Biochemist: An arginine on a loop at the edge of the site catches my eye, because it offers a full positive charge to whatever docks there. The target is Glyoxalase domain-containing protein 5, and this is its sequence: MLPLCRLLSRRAQVPSHLSRCLSDSRPPFRIQRLDHLVLTVRNLDKTIKFYTKVLGMEATTFKGGRKALSFGIQKINLHETGKEFEPKASLPTPGSADLCLITETPLTTVVQHLKVCGVPIEEGPVSRTGAVGEITSVYLRDPDHNLIEVSNYESNDKKN
The binder is a nanobody, numbered straight along its chain, and this is the starting baseline: EVQLVESGGGLVQAGGSLRLSCAASGSISSALKMGWYRQAPGKQRVVVASIDSRGDISYSNSVKGRFTISRDNAKNTVYLQMNSLKPEDTAVYYCWLLRRNDKIYWGQGTQVTVSS

Predicted structure:
Amino acid sequence: MLPLCRLLSRRAQVPSHLSRCLSDSRPPFRIQRLDHLVLTVRNLDKTIKFYTKVLGMEATTFKGGRKALSFGIQKINLHETGKEFEPKASLPTPGSADLCLITETPLTTVVQHLKVCGVPIEEGPVSRTGAVGEITSVYLRDPDHNLIEVSNYESNDKKN
Amino acid sequence: EVQLVESGGGLVQAGGSLRLSCAASGSISSALKMGWYRQAPGKQRVVVASIDSRGDISYSNSVKGRFTISRDNAKNTVYLQMNSLKPEDTAVYYCWLLRRNDKIYWGQGTQVTVSS
């Protein structure tokens, strides 16, 4: 079969507004922040217990019974596998996430809390590159084996 | 700039009720979201309830069915009705507001103490 480009060409000539949409020009809008993610999980109760007891997130309920995990001004919405709400990911897959969570809490305190909770540290503390600079990270797994990185930024002002 | 002033905290016996109020110095109709956080002794500040500009409400599972958030845009005020209070609800309660410029405003907090 012909390449995808030929399928678009067969649809007649691209209108001028669509041609500008496909150009190098910037879109007429700006993304501010990540508001939330959705995780599909095998067991809602196990996930909620983990994220509340281990990571200190707050479990919330919205829209007549939907569950989320709140932290800061963001949330993680939860779908139970096989009972997902529409619209959803095309392949909602438990254990497919790799998340980095930032804390201002010293990582020594985080590590001690993980030990108290009986949660294995898979790696760290180690140095990594975050979105805006160097971070120190520890890695752990949630109940569906999602990779969870808990990280702290260094501040040059604090070194003085 | 927006200033938030909480009132209505105090000492109450378990099973009792309190109503918290948060008066804003400016219109709350332009806020993206507003609500209440609480901080128990030795704990981090966590969400209690929120309401967005469309009136969509979220509750912490620890308070759902006992607490009710509401707002009065004409009075620029957000309320938290707290019923069936438990000692575990003892905390400093903070009003907060998120505006379109991603700026968050916090009140000074009001103490709620629930005795058993």
């Amino acid at each position: 079969m012909l390449p995808l480009c030929r399928l678009l060409s067969r649809r007649a000539q691209v209108p001028s507004h669509l041609s500008r949409c496909l150009s190098d020009s910037r879109p007429p809008f700006r993304i501010q922040r990540l508001d939330h993610l959705v995780l599909t999980v095998r067991n809602l109760d196990k996930t909620i217990k983990f994220y509340t007891k281990v990571l200190g997130m707050e479990a919330t309920t919205f829209k007549g019974g939907r569950k989320a995990l709140s932290f800061g001004i963001q949330k993680i919405n939860l779908h139970e596998t096989g009972k997902e709400f529409e619209p959803k990911a095309s392949l909602p897959t438990p254990g497919s996430a790799d998340l980095c969570l930032i804390t201002e809490t010293p990582l020594t305190t985080v590590v001690q809390h993980l030990k108290v909770c009986g949660v294995p540290i898979e790696e760290g503390p180690v140095s990594r590159t975050g979105a805006v600079g160097e971070i120190t990270s520890v890695y752990l797994r949630d109940p569906d084996h999602n990779l969870i990185e808990v990280s702290n930024y260094e501040s040059n002002d604090k070194k003085n | 700039e927006v200033q938030l002033v909480e009132s209505g905290g105090g000492l109450v016996q378990a099973g009792g009720s309190l109503r918290l109020s948060c008066a804003a110095s400016g219109s709350i109709s332009s806020a993206l979201k507003m609500g209440w956080y609480r901080q128990a002794p030795g704990k981090q500040r966590v969400v209690v309830a929120s309401i967005d500009s469309r009136g969509d409400i979220s509750y912490s599972n620890s308070v759902k069915g006992r607490f009710t958030i509401s707002r009065d845009n004409a009075k620029n005020t957000v309320y938290l009705q707290m019923n069936s209070l438990k000692p575990e609800d003892t905390a400093v309660y903070y009003c907060w507001l998120l505006r379109r410029n991603d700026k968050i405003y916090w009140g000074q907090g009001t103490q709620v103490t629930v005795s058993s």
What holds the two together at the outset?

Structural biologist: The arginine is target R33, and binder D102, in CDR3, forms a salt bridge with it. Next to D102, I104 packs against target I73. Most of the other contacts run along a target strand. Binder V46, V47 and S60 sit against target E58, and S60 also hydrogen-bonds to it. N61 pairs with A59 and T61, Y59 in CDR2 pairs backbone to backbone with T61, and K64 rests on T61. Y37 reaches the backbone of G72. All these effects are what a structure prediction model expects, and real binding may turn out differently.

Biochemist: Take I57L+D102G first. I57 is in CDR2 with only light contact to T61, F62 and K63, and D102 is the partner of R33. How does the double variant change affinity for the target?

Structural biologist: It probably lowers it, by prediction, so the baseline stays. Glycine has no side chain to offer R33, so the salt bridge cannot form, which may be the reason. Leucine is close to isoleucine in size and greasiness, but the two changes come together and the variant's own contacts aren't predicted confidently, so the blame can't be divided.

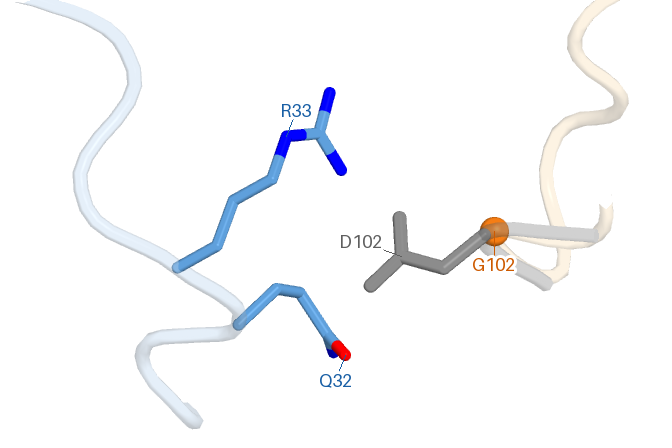
Close-up of D102G laid onto the earlier design's pose, with the old side chain gray, the new one orange, and target Q32 and R33 blue. Dashes in these pictures mark polar contacts in a single prediction; some don't hold up in repeat predictions, and the text doesn't count them.

Biochemist: Next, L98R. L98 is in CDR3 and lightly touches R33. What's the binding verdict?

Structural biologist: Unfavorable: weaker binding is predicted, and the baseline is kept. The change swaps a neutral, greasy side chain for a positive one close to a positive target residue. Repulsion between like charges is a plausible cause, though the model gives no reliable contacts for the arginine.

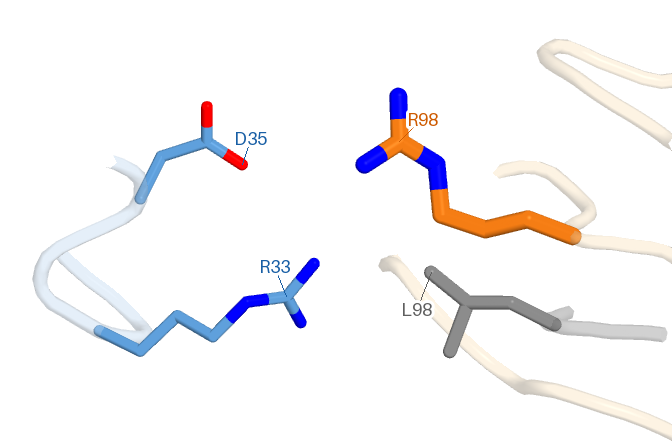
Close-up of L98R, with target R33 and D35.

Biochemist: Now D102I, a single change at the R33 partner. How would it change the binder's engagement with the target?

Structural biologist: It weakens engagement greatly, according to the model, and the baseline stands. D102 gives up its salt bridge with R33, and isoleucine has no charge to replace it. Here the position is tested alone, so the loss of the acid is the likely reason, even though the new side chain's placement is uncertain.

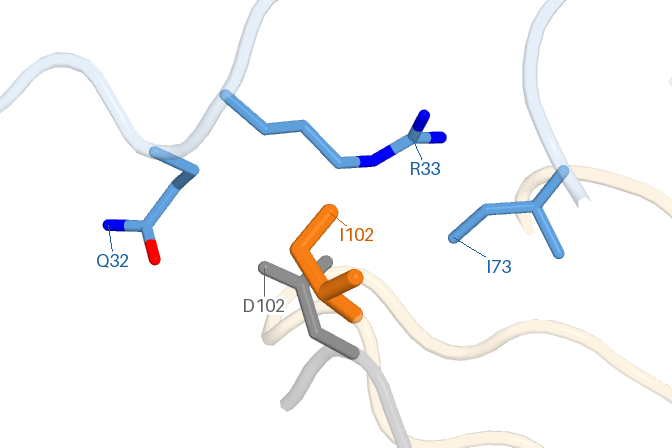
Close-up of D102I, with target Q32, R33 and I73.

Biochemist: Consider L32Y+S58R. L32 in CDR1 grazes R33, while S58 in CDR2 sits lightly by T60, T61 and F62. Does the pair reduce the binder's affinity for the target?

Structural biologist: Yes, predicted affinity seems to decrease, and by a wide margin, so the baseline is unchanged. S58R brings a positive charge to a part of the target that already carries lysines, which may be unwelcome. L32Y adds a bulky ring at another spot. With no dependable pose for either new side chain, their shares stay unknown.

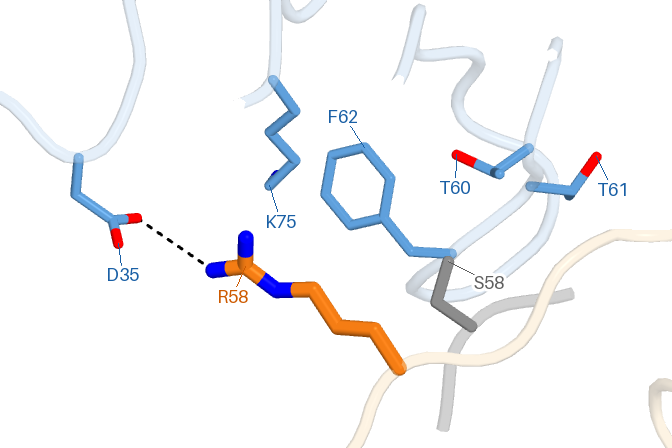
Close-up of S58R, with target D35, T60, T61, F62 and K75.

Biochemist: Back to CDR3 with L98Y, an aromatic in place of the leucine near R33. Is it likely to make the binder stickier toward the target?

Structural biologist: No, stickiness is likely unchanged in the predictions, and the baseline remains. Tyrosine does more than leucine did: it hydrogen-bonds to R33 and lies against it. Those extra contacts bring no predicted gain, and the contacts alone don't say why.

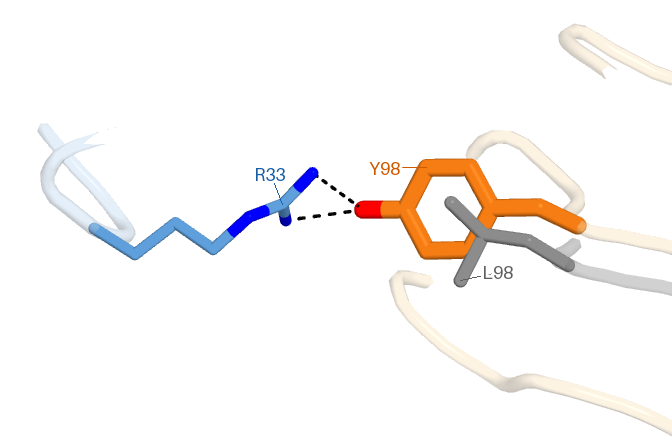
Close-up of L98Y, with target R33.

Biochemist: What about S58N, which puts a larger but still neutral polar side chain beside T60, T61 and F62? Is binding to the target preserved, improved, or reduced?

Structural biologist: Reduced, the model suggests, and the baseline holds. Serine's contacts here are light to begin with, and asparagine's are not confidently placed, so the contacts don't explain the drop. What can be said is that a little more size and polarity isn't enough at this position.

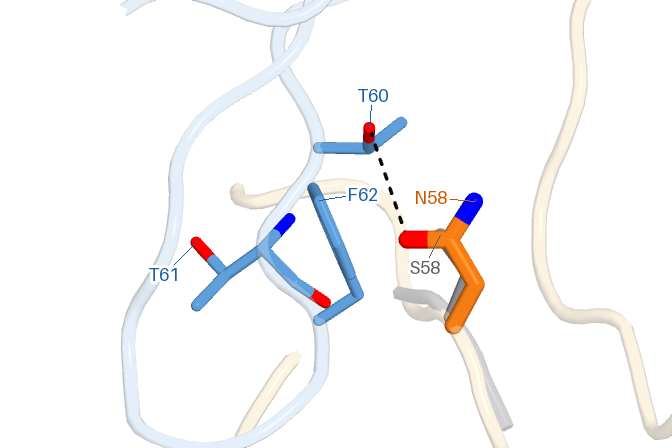
Close-up of S58N, with target T60, T61 and F62.

Biochemist: Then I57W, a large aromatic at the CDR2 position that lightly meets T61, F62 and K63. How does it change affinity for the target?

Structural biologist: It probably raises it, as modelled, and I57W becomes the new baseline. Isoleucine makes only loose contact, whereas W57 packs firmly on F62. Nearby, binder D56 also gains a salt bridge with K63. Tryptophan's broad ring plausibly suits an aromatic neighbor such as F62.

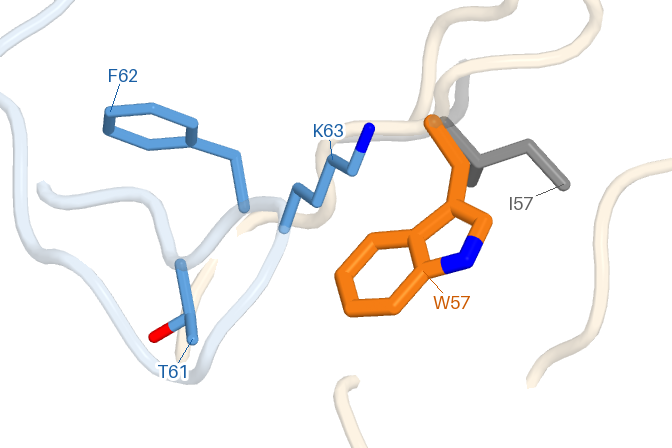
Close-up of I57W, with target T61, F62 and K63.

Biochemist: With W57 in place, S58 now packs on F62. What's the binding verdict on S58E?

Structural biologist: Favorable: much stronger binding is predicted, and S58E joins the baseline. The new glutamate keeps the contact with F62, adds packing and a hydrogen bond with T60, and forms a salt bridge with K75. Binder S62 also gains a hydrogen bond to target E58. A negative charge facing a lysine is the likely benefit.

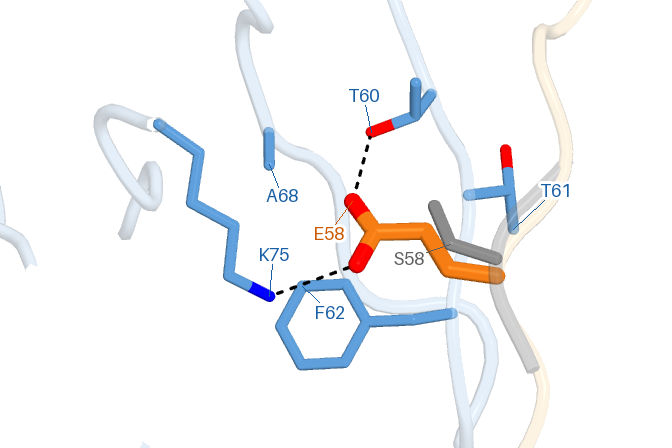
Close-up of S58E, with target T60, T61, F62, A68 and K75.

Biochemist: Two CDR3 changes together: W96M+I104V. W96 has no lasting contact with the target, and I104 packs on I73. How would they change the binder's engagement with the target?

Structural biologist: They strengthen engagement in the prediction, and both are carried into the baseline. The contacts don't explain it. M96 still makes no steady contact, and the smaller V104 only grazes I73 where isoleucine packed. The benefit might come from within the binder, but that is a guess, and neither change can claim it alone.

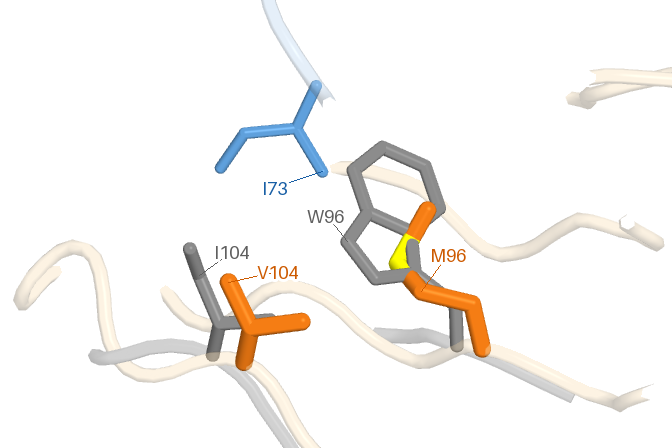
Close-up of I104V and W96M, with target I73.

Biochemist: Now L98R again, on this improved baseline, where L98 no longer holds any steady contact. Does it reduce the binder's affinity for the target?

Structural biologist: No, predicted affinity seems steady this time, and the baseline stays as it is. R98 hydrogen-bonds to the backbone of I73 but also sits close to R33, positive beside positive. The gain and the cost may roughly cancel.

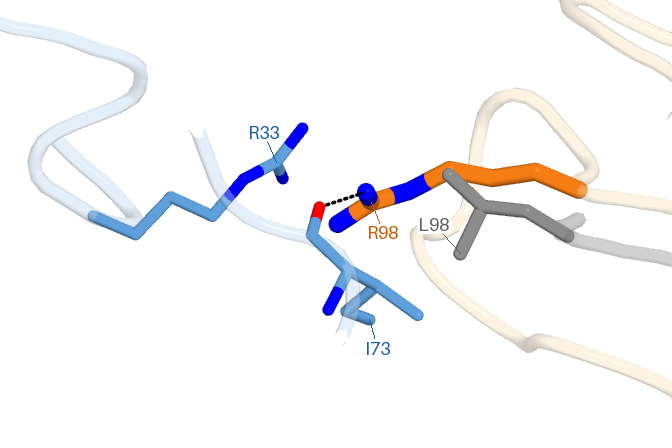
Close-up of L98R on the newer baseline, with target R33 and I73.

Biochemist: Try Y59H. Y59 is the CDR2 residue whose backbone pairs with T61. Is the variant likely to be stickier toward the target?

Structural biologist: No, it is likely less sticky by prediction, so the baseline is retained. H59 keeps the backbone pairing, but its neighbors suffer: W57 no longer packs on F62, nor K64 on T61. V104 does pack on I73, without making up the difference. Histidine is smaller and more polar than tyrosine, so it may support this stretch less well.

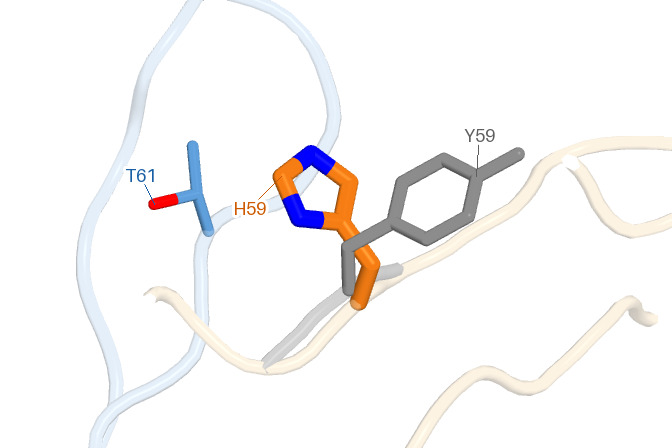
Close-up of Y59H, with target T61.

Biochemist: S53R adds a long, positive side chain in CDR2, at a position with no steady target contact. Is binding to the target preserved, improved, or reduced?

Structural biologist: Preserved, in the model's view, and the baseline doesn't move. Neither the serine nor the arginine makes a steady contact with the target, which fits the absence of any effect.

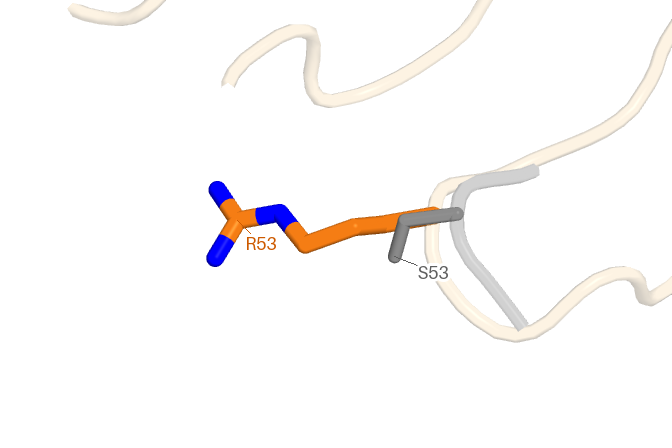
Close-up of S53R, with no target residue near enough to be drawn.

Biochemist: L98I swaps one greasy side chain for another of the same size. How does it change affinity for the target?

Structural biologist: It probably leaves it unchanged, the predictions say, and the baseline stays. Leucine has no steady contact here and neither does isoleucine, so a near-neutral result is unsurprising.

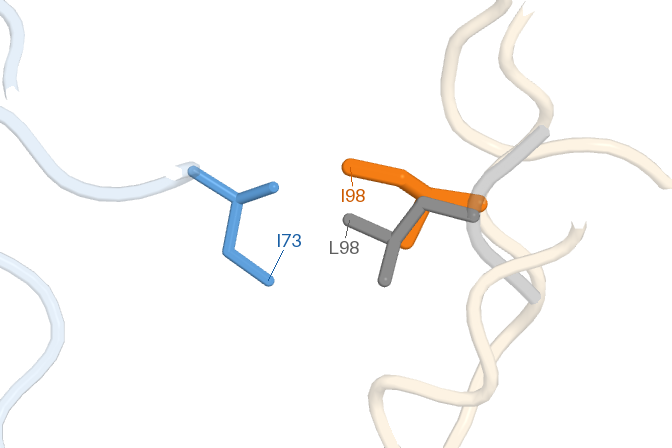
Close-up of L98I, with target I73.

Biochemist: D56E keeps the negative charge but lengthens the side chain that bridges to K63. What's the binding verdict?

Structural biologist: Indifferent: no real change is expected, and D56 remains in the baseline. E56 keeps the salt bridge with K63, so the charge pairing survives the extra length.

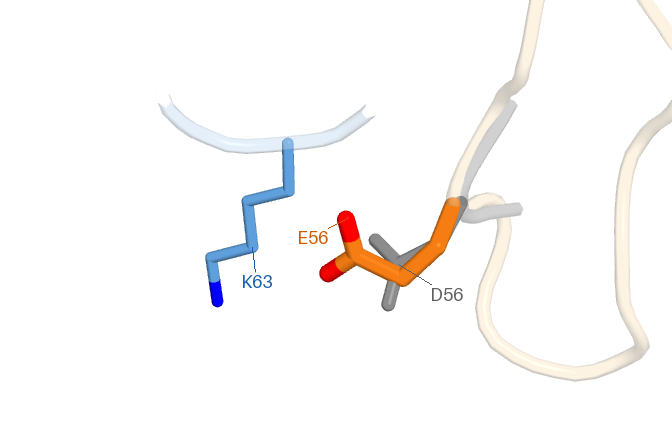
Close-up of D56E, with target K63.

Biochemist: D56N+E58S takes both acids out of this part of CDR2. How would it change the binder's engagement with the target?

Structural biologist: It weakens engagement, as computed, and the baseline is kept. N56 only brushes K63, and S58 loses the salt bridge with K75 along with the firm contacts to T60 and F62. There are gains elsewhere: R100 hydrogen-bonds to Q32 through its backbone, while D102 hydrogen-bonds to Q32 and packs on I73. They don't compensate. Losing two negative charges opposite lysines is the likely cost, though the pair doesn't show how much each contributes.

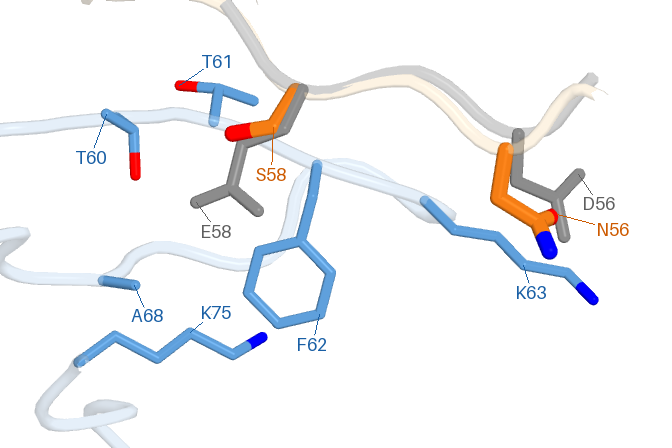
Close-up of E58S and D56N, with target T60, T61, F62, K63, A68 and K75.

Biochemist: D56Y+V104F puts an aromatic at each of two positions, one facing K63 and the other near I73. Does it reduce the binder's affinity for the target?

Structural biologist: Yes, predicted affinity seems to decrease, and sharply, so the baseline stands. Y56 packs on K63 but gives up the salt bridge, and F104 packs on I73 where valine only skims it. More packing at both places doesn't rescue the variant. The lost charge pairing may matter, but F104 could be at fault too.

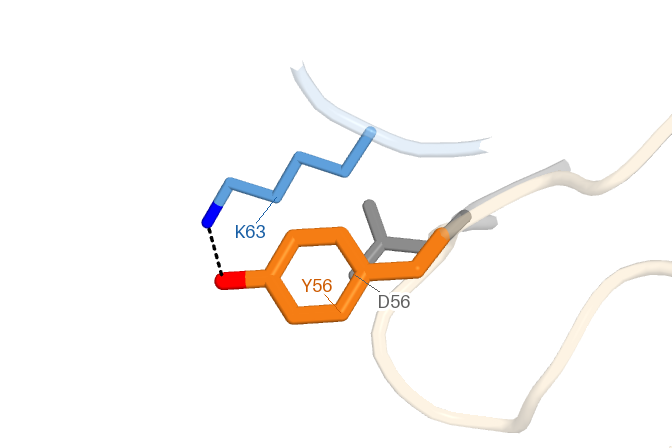
Close-up of D56Y, with target K63.

Biochemist: Finally Y59D, a small acid where the tyrosine pairs with T61. Is it likely to make the binder stickier toward the target?

Structural biologist: No, it is likely far less sticky in the predictions, and the baseline is unchanged. As with histidine, the backbone pairing with T61 survives, W57 loses F62, K64 loses T61, and V104 packs on I73. Aspartate is smaller still and charged, which may explain the larger drop.

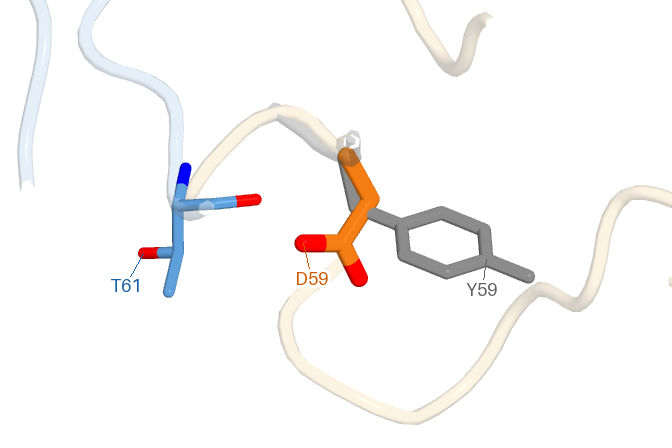
Close-up of Y59D, with target T61.

Biochemist: So which design comes out on top?

Structural biologist: The baseline carrying I57W, S58E, W96M and I104V, predicted to bind far better than the start: EVQLVESGGGLVQAGGSLRLSCAASGSISSALKMGWYRQAPGKQRVVVASIDSRGDWEYSNSVKGRFTISRDNAKNTVYLQMNSLKPEDTAVYYCMLLRRNDKVYWGQGTQVTVSS

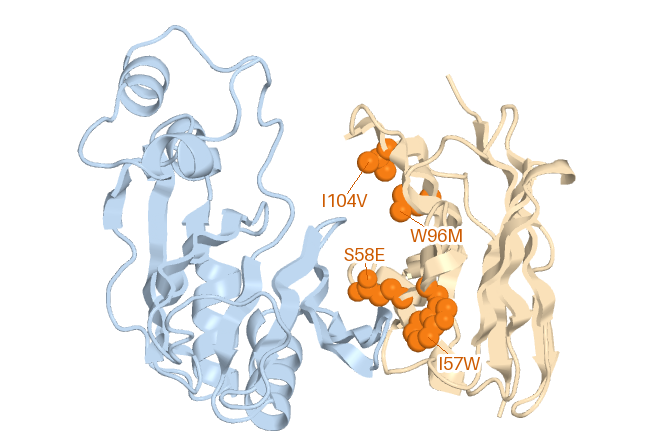
The whole final complex, with the target pale blue, the binder pale orange, and the side chains that differ from the start shown as orange spheres.

Biochemist: What does this target want from a binder?

Structural biologist: The predictions favor negative charge opposite its positive residues. Position 102 needs an acid for R33: isoleucine there costs a great deal, and glycine also loses, though alongside another change. Position 58 favors glutamate, which reaches K75 and T60, over serine or asparagine; arginine fares badly, but only in a pair. Position 56 accepts aspartate or glutamate, both bridging to K63. Replacing the acid goes with losses, though always with a second change present.

Position 57 favors a broad aromatic against F62. Position 59 favors tyrosine, since histidine and aspartate both disturb the neighboring contacts even with the backbone pairing intact. The framework contacts around target E58, A59 and T61 run through both the first and the final design, so they are worth keeping, although no variant tests them directly.

Position 98 is tolerant: tyrosine and isoleucine are neutral, and arginine ranges from harmful to neutral depending on the baseline, so extra positive charge near R33 is a risk without a predicted reward. At 96 and 104, methionine and valine help as a pair for reasons the contacts don't reveal. And more contact isn't always better, as L98Y and D56Y+V104F both suggest.